# Tuning a minibinder against an Erysipelotrichales dUTPase

The target was a dUTPase from Erysipelotrichales, a member of the enzyme family that hydrolyzes dUTP. The site took in helical residues around Val12 and Leu16, the loop from Val19 to Asp23, a patch around Lys31, and the stretch from Phe82 to Asn88.

Target sequence: MNEINKIYQQHVTHELKLVSNPDHAILNKDKVEAKVLAFLCELGKFGEEAHIFSFWDNSSTNSKDLIDYYIDGLHMLMSIGFELHVDNLKNYQEINDQISIANQLIKVYQNALKINETYTFEAFQNCVDDYFTLGFKAGIDFDTILENYIKE

The 69-residue starting binder faced this site with its second and third helices.

Starting sequence: STDEIAEELLRAFEEAQRNPEYIQDFVDVMIEITQNGTKLEKEFAFIAPDYFNAGLPVDELREAIAEAQ

Co-folded model of the target and the binder:
Amino acid sequence: MNEINKIYQQHVTHELKLVSNPDHAILNKDKVEAKVLAFLCELGKFGEEAHIFSFWDNSSTNSKDLIDYYIDGLHMLMSIGFELHVDNLKNYQEINDQISIANQLIKVYQNALKINETYTFEAFQNCVDDYFTLGFKAGIDFDTILENYIKE
Amino acid sequence: STDEIAEELLRAFEEAQRNPEYIQDFVDVMIEITQNGTKLEKEFAFIAPDYFNAGLPVDELREAIAEAQ
Repeated sequence: MNEINKIYQQHVTHELKLVSNPDHAILNKDKVEAKVLAFLCELGKFGEEAHIFSFWDNSSTNSKDLIDYYIDGLHMLMSIGFELHVDNLKNYQEINDQISIANQLIKVYQNALKINETYTFEAFQNCVDDYFTLGFKAGIDFDTILENYIKE
Repeated sequence: STDEIAEELLRAFEEAQRNPEYIQDFVDVMIEITQNGTKLEKEFAFIAPDYFNAGLPVDELREAIAEAQ
């Protein structure tokens, strides 16, 4: 089992355990739209902390906040997969391109919007792959992700 | 079989609605399906939480499961 699918399967189990007290009466499609919007919000927080676009901010990147925003975004992205009924993720495909981290962030935004347009596994998987690539370009590797994502 | 899995899920759903002490049993059934079921069977576990959390009667989940097949 690839590490990305391991993270996703742990998230599925977590979602099922929350059955007793979630927000309710909202069926599938409304939740996907809301979660895509929330994911876009987390992308913005991550990009700002990483100084991908926040040239006006003189503060130093806070490594804990950077990782926290990335992990919060990853939780939301995996939650979108749950709402799309994704059974398994494919192995991460290394994206061998030389684009800037800013262009990588734009690709993730584009993929997230494509999820809400198509509701397809393909759009979702592309978003996941590009999101992990974004993390790698920001210096956040699989070991860091696993250490911060795994919850009881 | 798929029909047996659906029946087990529907029973666990209804029991958990009647008595909160059975919610963990319902969660365990859904987890088992997501870990060991076919892609179709996993659909049942993916849709059941929303129906349970909305307080919908078991017959509405039964119809949704039938439609997924």

All structures and outcomes here were computed from models of the interface, not measured. Each variant made one substitution in the baseline, the best binder up to that point.

## 1. Phe46 to Trp

With tryptophan in place of Phe46, the binder was predicted to bind worse. This helix 3 phenylalanine lay against the target's Val12, Phe82, His85, Val86 and Asp87. Tryptophan lost Val12, suggesting that the larger ring fitted less well, and a new salt bridge from binder Lys42 to target Asp87 did not compensate.

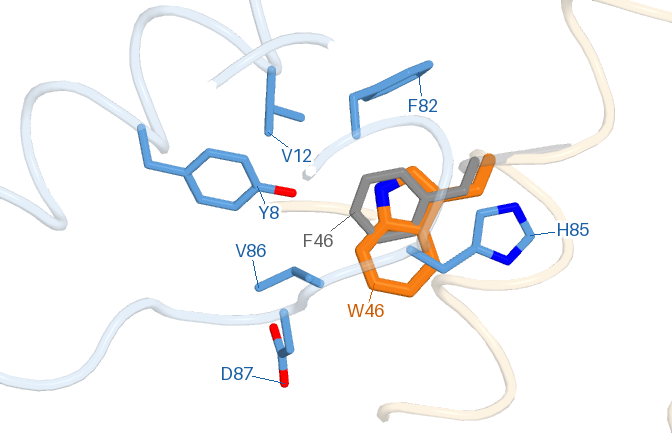
Tryptophan (orange) in place of Phe46 (gray), with target residues in blue, including Val12, Phe82 and His85. Only one of the repeated predictions is pictured each time, with dashes for its possible hydrogen bonds; the discussion ignores those that don't recur across predictions.

## 2. Ile31 to Val

Valine in place of Ile31 underperformed in silico. From helix 2, isoleucine reached the target's Thr13, Leu16 and Lys17, whereas valine kept only Leu16. Binder Lys42 again paired with target Asp87, but the reach lost with one carbon probably mattered more.

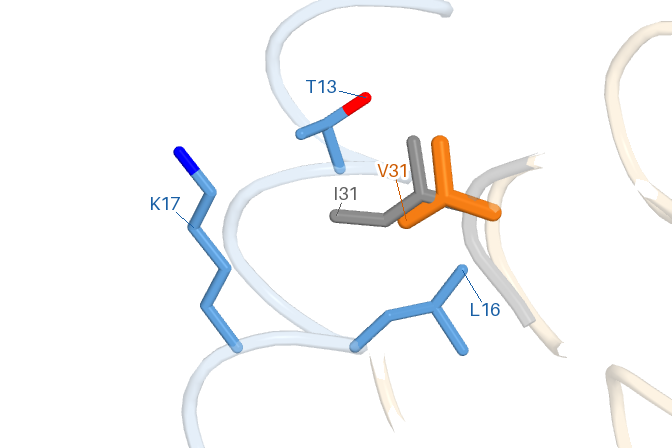
Valine in place of Ile31, beside target Thr13, Leu16 and Lys17.

## 3. Glu43 to Pro

Proline in place of Glu43 was predicted to destabilize the complex severely. The glutamate, in helix 3, had rested against target His85 and hydrogen-bonded to it. The variant could not be placed reliably on the target. Proline lacks a polar side chain and can distort a helix, and either might have contributed.

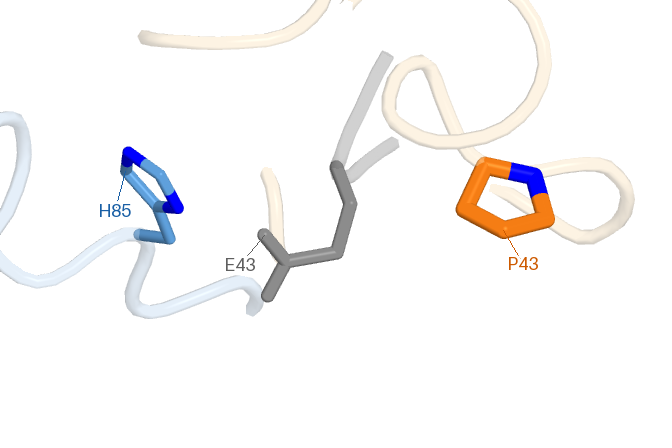
Proline in place of Glu43 near target His85, with the variant overlaid on the baseline's pose.

## 4. Glu43 to Arg

Arginine in place of Glu43 left predicted binding about the same. It stayed against target His85 without the hydrogen bond. Meanwhile, binder Ile23, Phe26 and Val27 picked up target Leu18, while helix 2 gave up contacts with target Thr13, Lys17 and Val19. A negative charge therefore seemed dispensable, though the rearrangement may have masked a cost. The baseline kept glutamate.

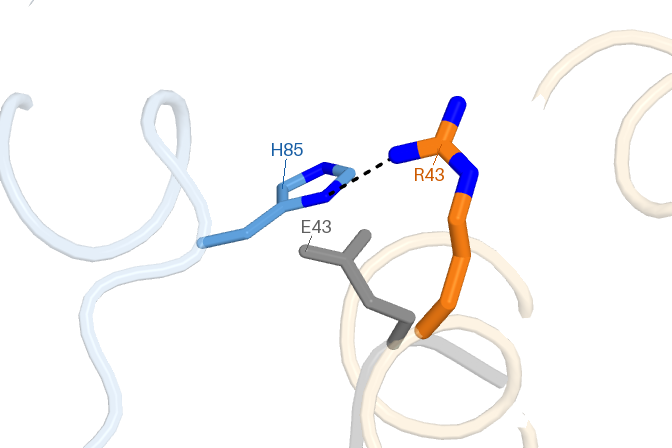
Arginine in place of Glu43, beside target His85.

## 5. Thr34 to Val

Valine in place of Thr34 was predicted to bind better. Both side chains met the target's Val12 and Leu16 from helix 2. Valine has nearly the same shape, with a methyl where threonine has a hydroxyl, which likely suited these nonpolar neighbors. Although binder Lys42 lost touch with target Asp87, Val34 entered the baseline.

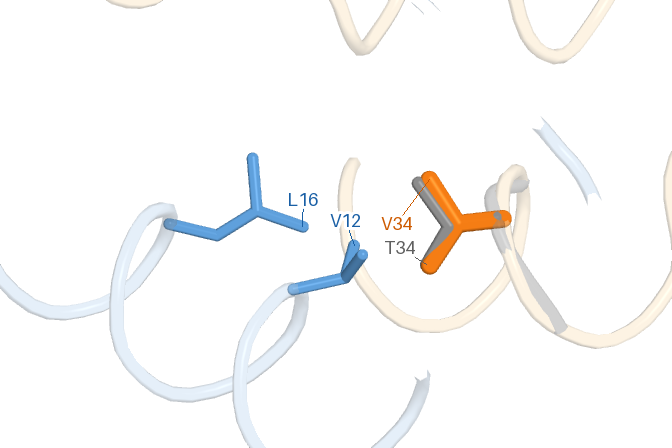
Valine in place of Thr34, against target Val12 and Leu16.

## 6. Glu60 to Ala

The variant with alanine in place of Glu60 underperformed in silico. Neither residue had a consistent contact with the target from this helix 4 position. Elsewhere, the baseline's salt bridge between binder Lys39 and target Asp87 gave way to simple contact. That may have been the cost, but the contacts did not show how the effect arose.

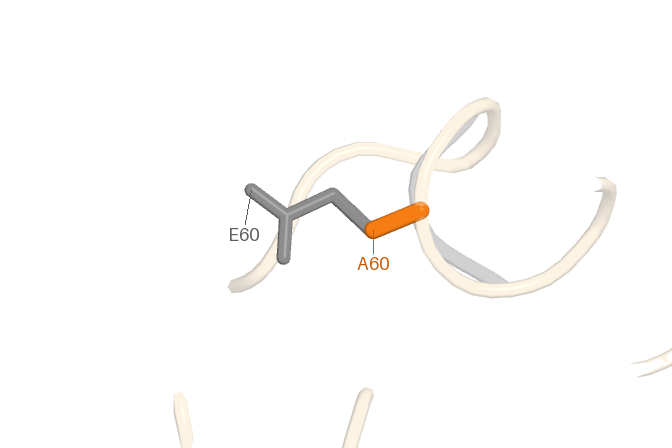
Alanine in place of Glu60, with no target residue near enough to draw.

## 7. Lys39 to Met

Predicted binding worsened with methionine in place of Lys39. The helix 3 lysine had formed a salt bridge with target Asp87, which the uncharged methionine only grazed. Binder Lys42 regained contact with that aspartate, but apparently could not make up for the lost charge pair.

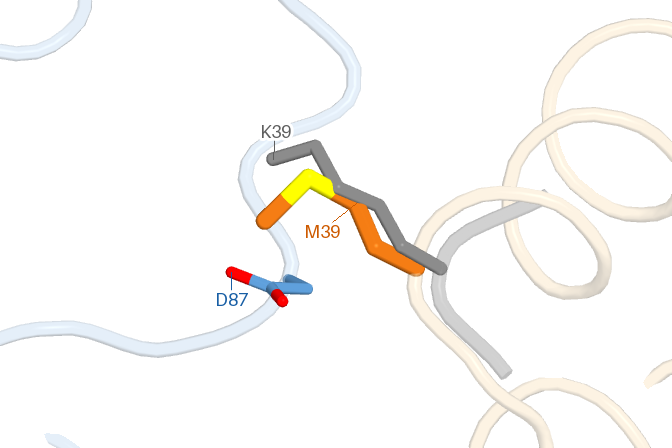
Methionine in place of Lys39, near target Asp87.

## 8. Glu43 to Met

Methionine in place of Glu43 was predicted to bind far worse. The hydrogen bond to target His85 disappeared and hardly any contact with it remained. Binder Lys39 also lost its salt bridge to target Asp87. Since arginine had been tolerated, this position seemed to need polarity as well as length.

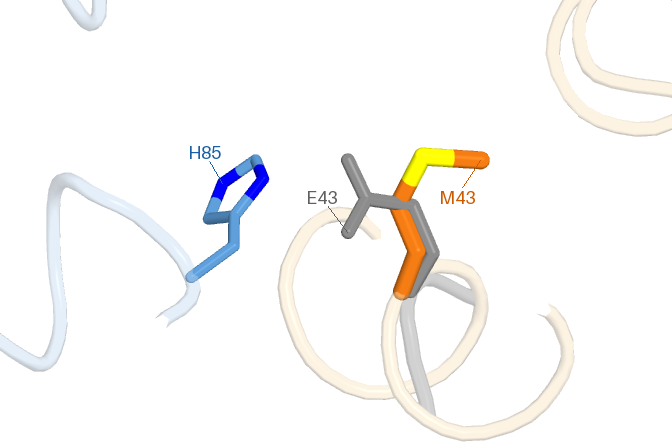
Methionine in place of Glu43, near target His85.

## 9. Asn53 to Val

Valine in place of Asn53 was predicted to destabilize the complex greatly. The asparagine, in helix 3, had touched the target's Val19 and Ala25, and the variant yielded no dependable binding arrangement. A branched, nonpolar side chain may have fitted poorly beside the target's loop, although there were no new contacts to check this against.

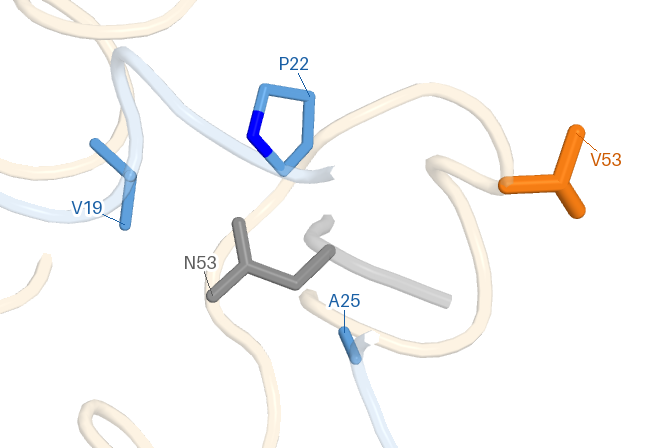
Valine in place of Asn53, overlaid on the baseline's pose near target Val19, Pro22 and Ala25.

## 10. Asp50 to Ile

Isoleucine in place of Asp50 underperformed by a wide margin in silico. This helix 3 aspartate had touched target Leu27 and formed a salt bridge with target Lys31, while sitting near the like charge of target Glu83. With isoleucine, the binder's placement became uncertain. Any relief from repulsion was presumably outweighed by putting a nonpolar group among charged residues.

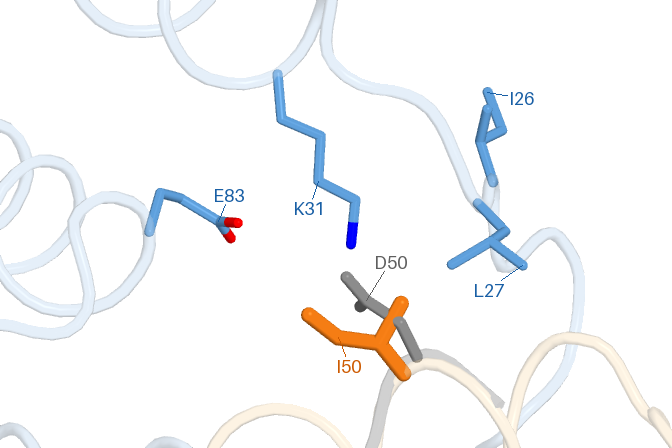
Isoleucine in place of Asp50, overlaid on the baseline's pose near target Leu27, Lys31 and Glu83.

## 11. Asn53 to Lys

Lysine in place of Asn53 was predicted to stabilize the complex. It kept the contact with target Val19, gave up Ala25 and formed a salt bridge with Asp23. Binder Val27 also gained target Leu16. Unlike valine, lysine could plausibly lay a flexible chain along the loop while offering a charged tip. Lys53 was carried forward.

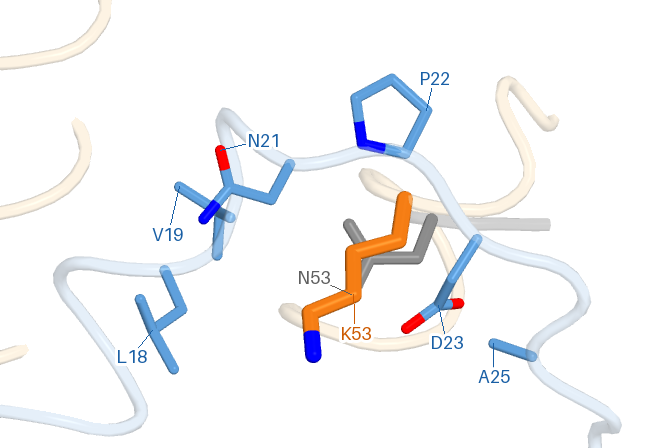
Lysine in place of Asn53, beside target Val19, Asp23 and Ala25.

## 12. Asp59 to Ser

Serine in place of Asp59 made no real difference in silico. Neither residue engaged the target consistently from helix 4. Binder Asp50 and Tyr51 lost target Leu27, and binder Lys39 lost its bridge to target Asp87, so losing that bridge did not always carry a penalty. Asp59 stayed in the baseline.

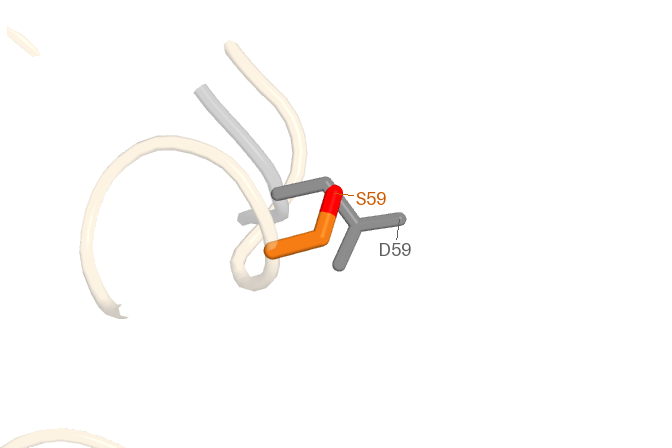
Serine in place of Asp59, with no target residue close enough to show.

## 13. Glu43 to Asn

With asparagine in place of Glu43, the binder was predicted to bind worse. The shorter side chain still hydrogen-bonded to target His85 but no longer nestled against it, and binder Val27 lost target Leu16. Taken together, the substitutions here suggested that a long, polar side chain lying along the histidine mattered more than the hydrogen bond alone.

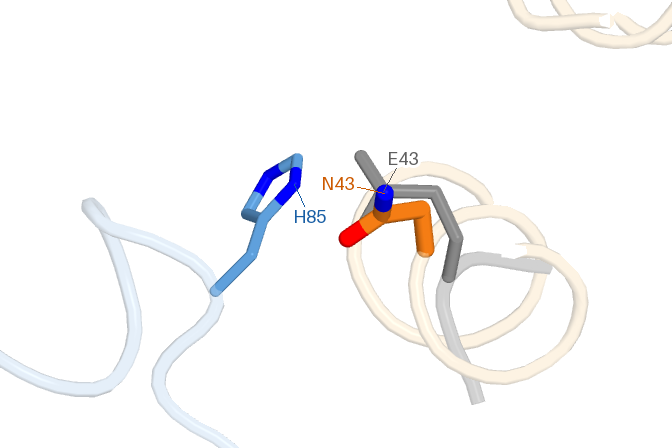
Asparagine in place of Glu43, beside target His85.

## 14. Phe46 to Val

Valine in place of Phe46 was predicted to bind much worse. Phenylalanine had spanned the target's Val12, Phe82, His85, Val86 and Asp87, and without it no trustworthy complex emerged. Valine was probably too small to fill that space.

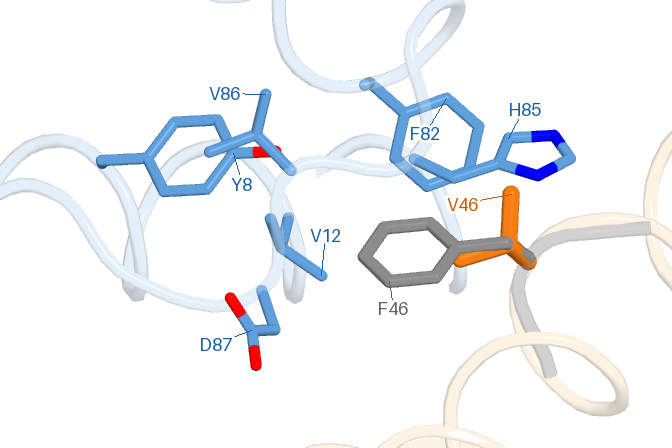
Valine in place of Phe46, overlaid on the baseline's pose near target Val12, Phe82 and His85.

## 15. Pro49 to Ala

Alanine in place of Pro49 outperformed the baseline in silico. Proline had pressed against target Val19, whereas alanine only brushed Leu16, Val19 and Phe82. Binder Asp50 exchanged its contact with target Leu27 and its bridge to Lys31 for hydrogen bonds to Asn28 and His85. Binder Ile31 gained target Lys17, while binder Phe46 lost target Asp87.

With so little direct contact, the benefit may have come from removing a proline from helix 3 and letting its neighbors settle differently. Ala49 joined the baseline.

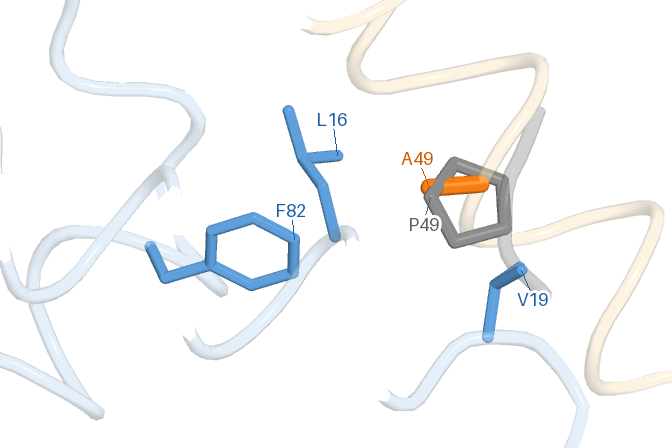
Alanine in place of Pro49, near target Leu16, Val19 and Phe82.

## 16. Phe46 to Ile

Isoleucine in place of Phe46 was predicted to destabilize the complex sharply. It held the target's Phe82 and His85 but lost Val12 and Val86. Binder Asp50 regained its bridge to target Lys31 while losing Asn28, and binder Lys53 paired with target Glu15, yet these charge pairs did not rescue it. Phenylalanine's size and flat shape seemed to fit better than either tryptophan or the smaller branched residues.

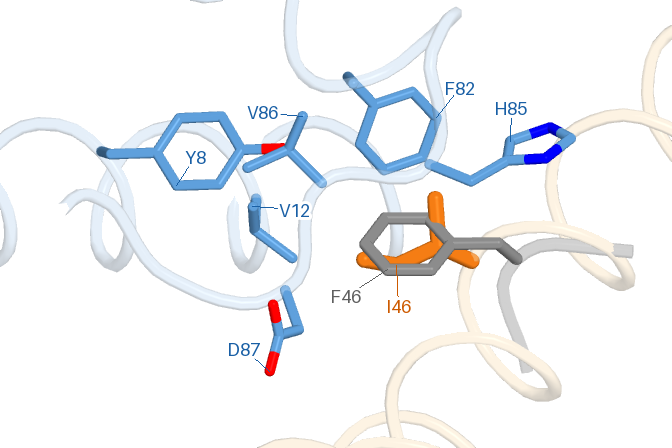
Isoleucine in place of Phe46, among target Val12, Phe82, His85 and Val86.

## 17. Ala54 to Met

Methionine in place of Ala54 underperformed in silico. The helix 3 alanine had only skimmed target Asp23, while methionine settled against target Ile26. That added nonpolar contact did not explain the poorer result.

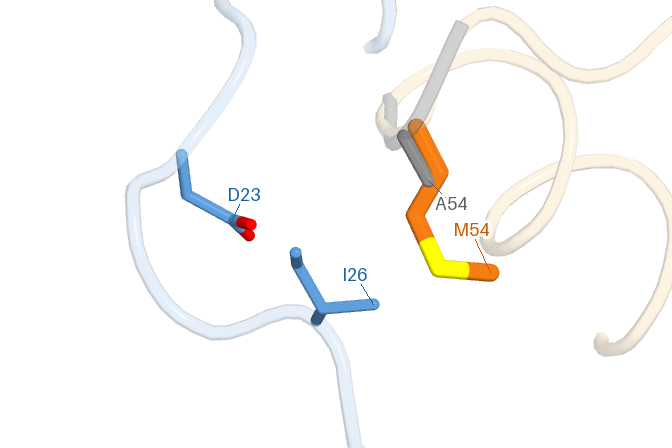
Methionine in place of Ala54, near target Asp23 and Ile26.

## What this target wanted

The best design carried valine in place of Thr34, alanine in place of Pro49 and lysine in place of Asn53. It was predicted to bind far better than the starting binder, with a confidently modelled interface.

Final sequence: STDEIAEELLRAFEEAQRNPEYIQDFVDVMIEIVQNGTKLEKEFAFIAADYFKAGLPVDELREAIAEAQ

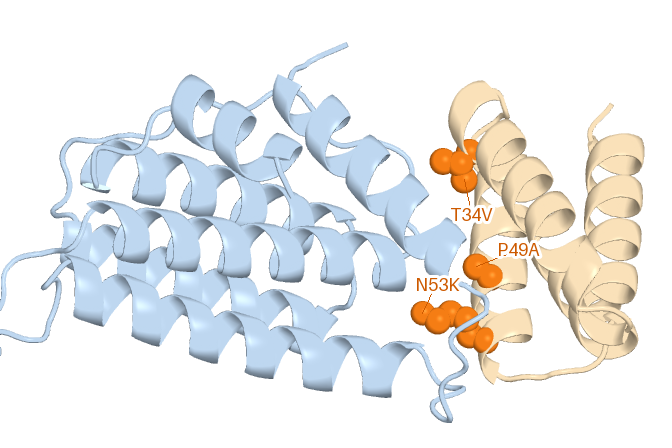
The final complex, with the target pale blue, the binder pale orange and the substituted side chains as orange spheres.

The predictions favored a nonpolar center. Binder Phe46 spanned target Val12, Phe82, His85 and Val86, while binder Ile31 and Val34 covered the helix around target Leu16. Binder Ile23, Phe26, Val27, Met30 and Phe52 extended the contact as far as target Val19 and Ser20, but were never varied.

Around that center, the predictions favored polar residues on the binder: lysine at 39 facing target Asp87, a long, charged side chain at 43 along target His85, and aspartate at 50 near target Asn28 and His85. Lysine suited position 53, although its final link to target Asp23 was a backbone hydrogen bond, leaving the salt bridge's importance uncertain. Alanine was preferred at 49 and 54.

The changes to avoid, by these predictions, were resizing the binder's Phe46, shortening Ile31, trimming Glu60 to alanine, putting proline at 43 or 49, and placing nonpolar side chains at 39, 43, 50 or 53.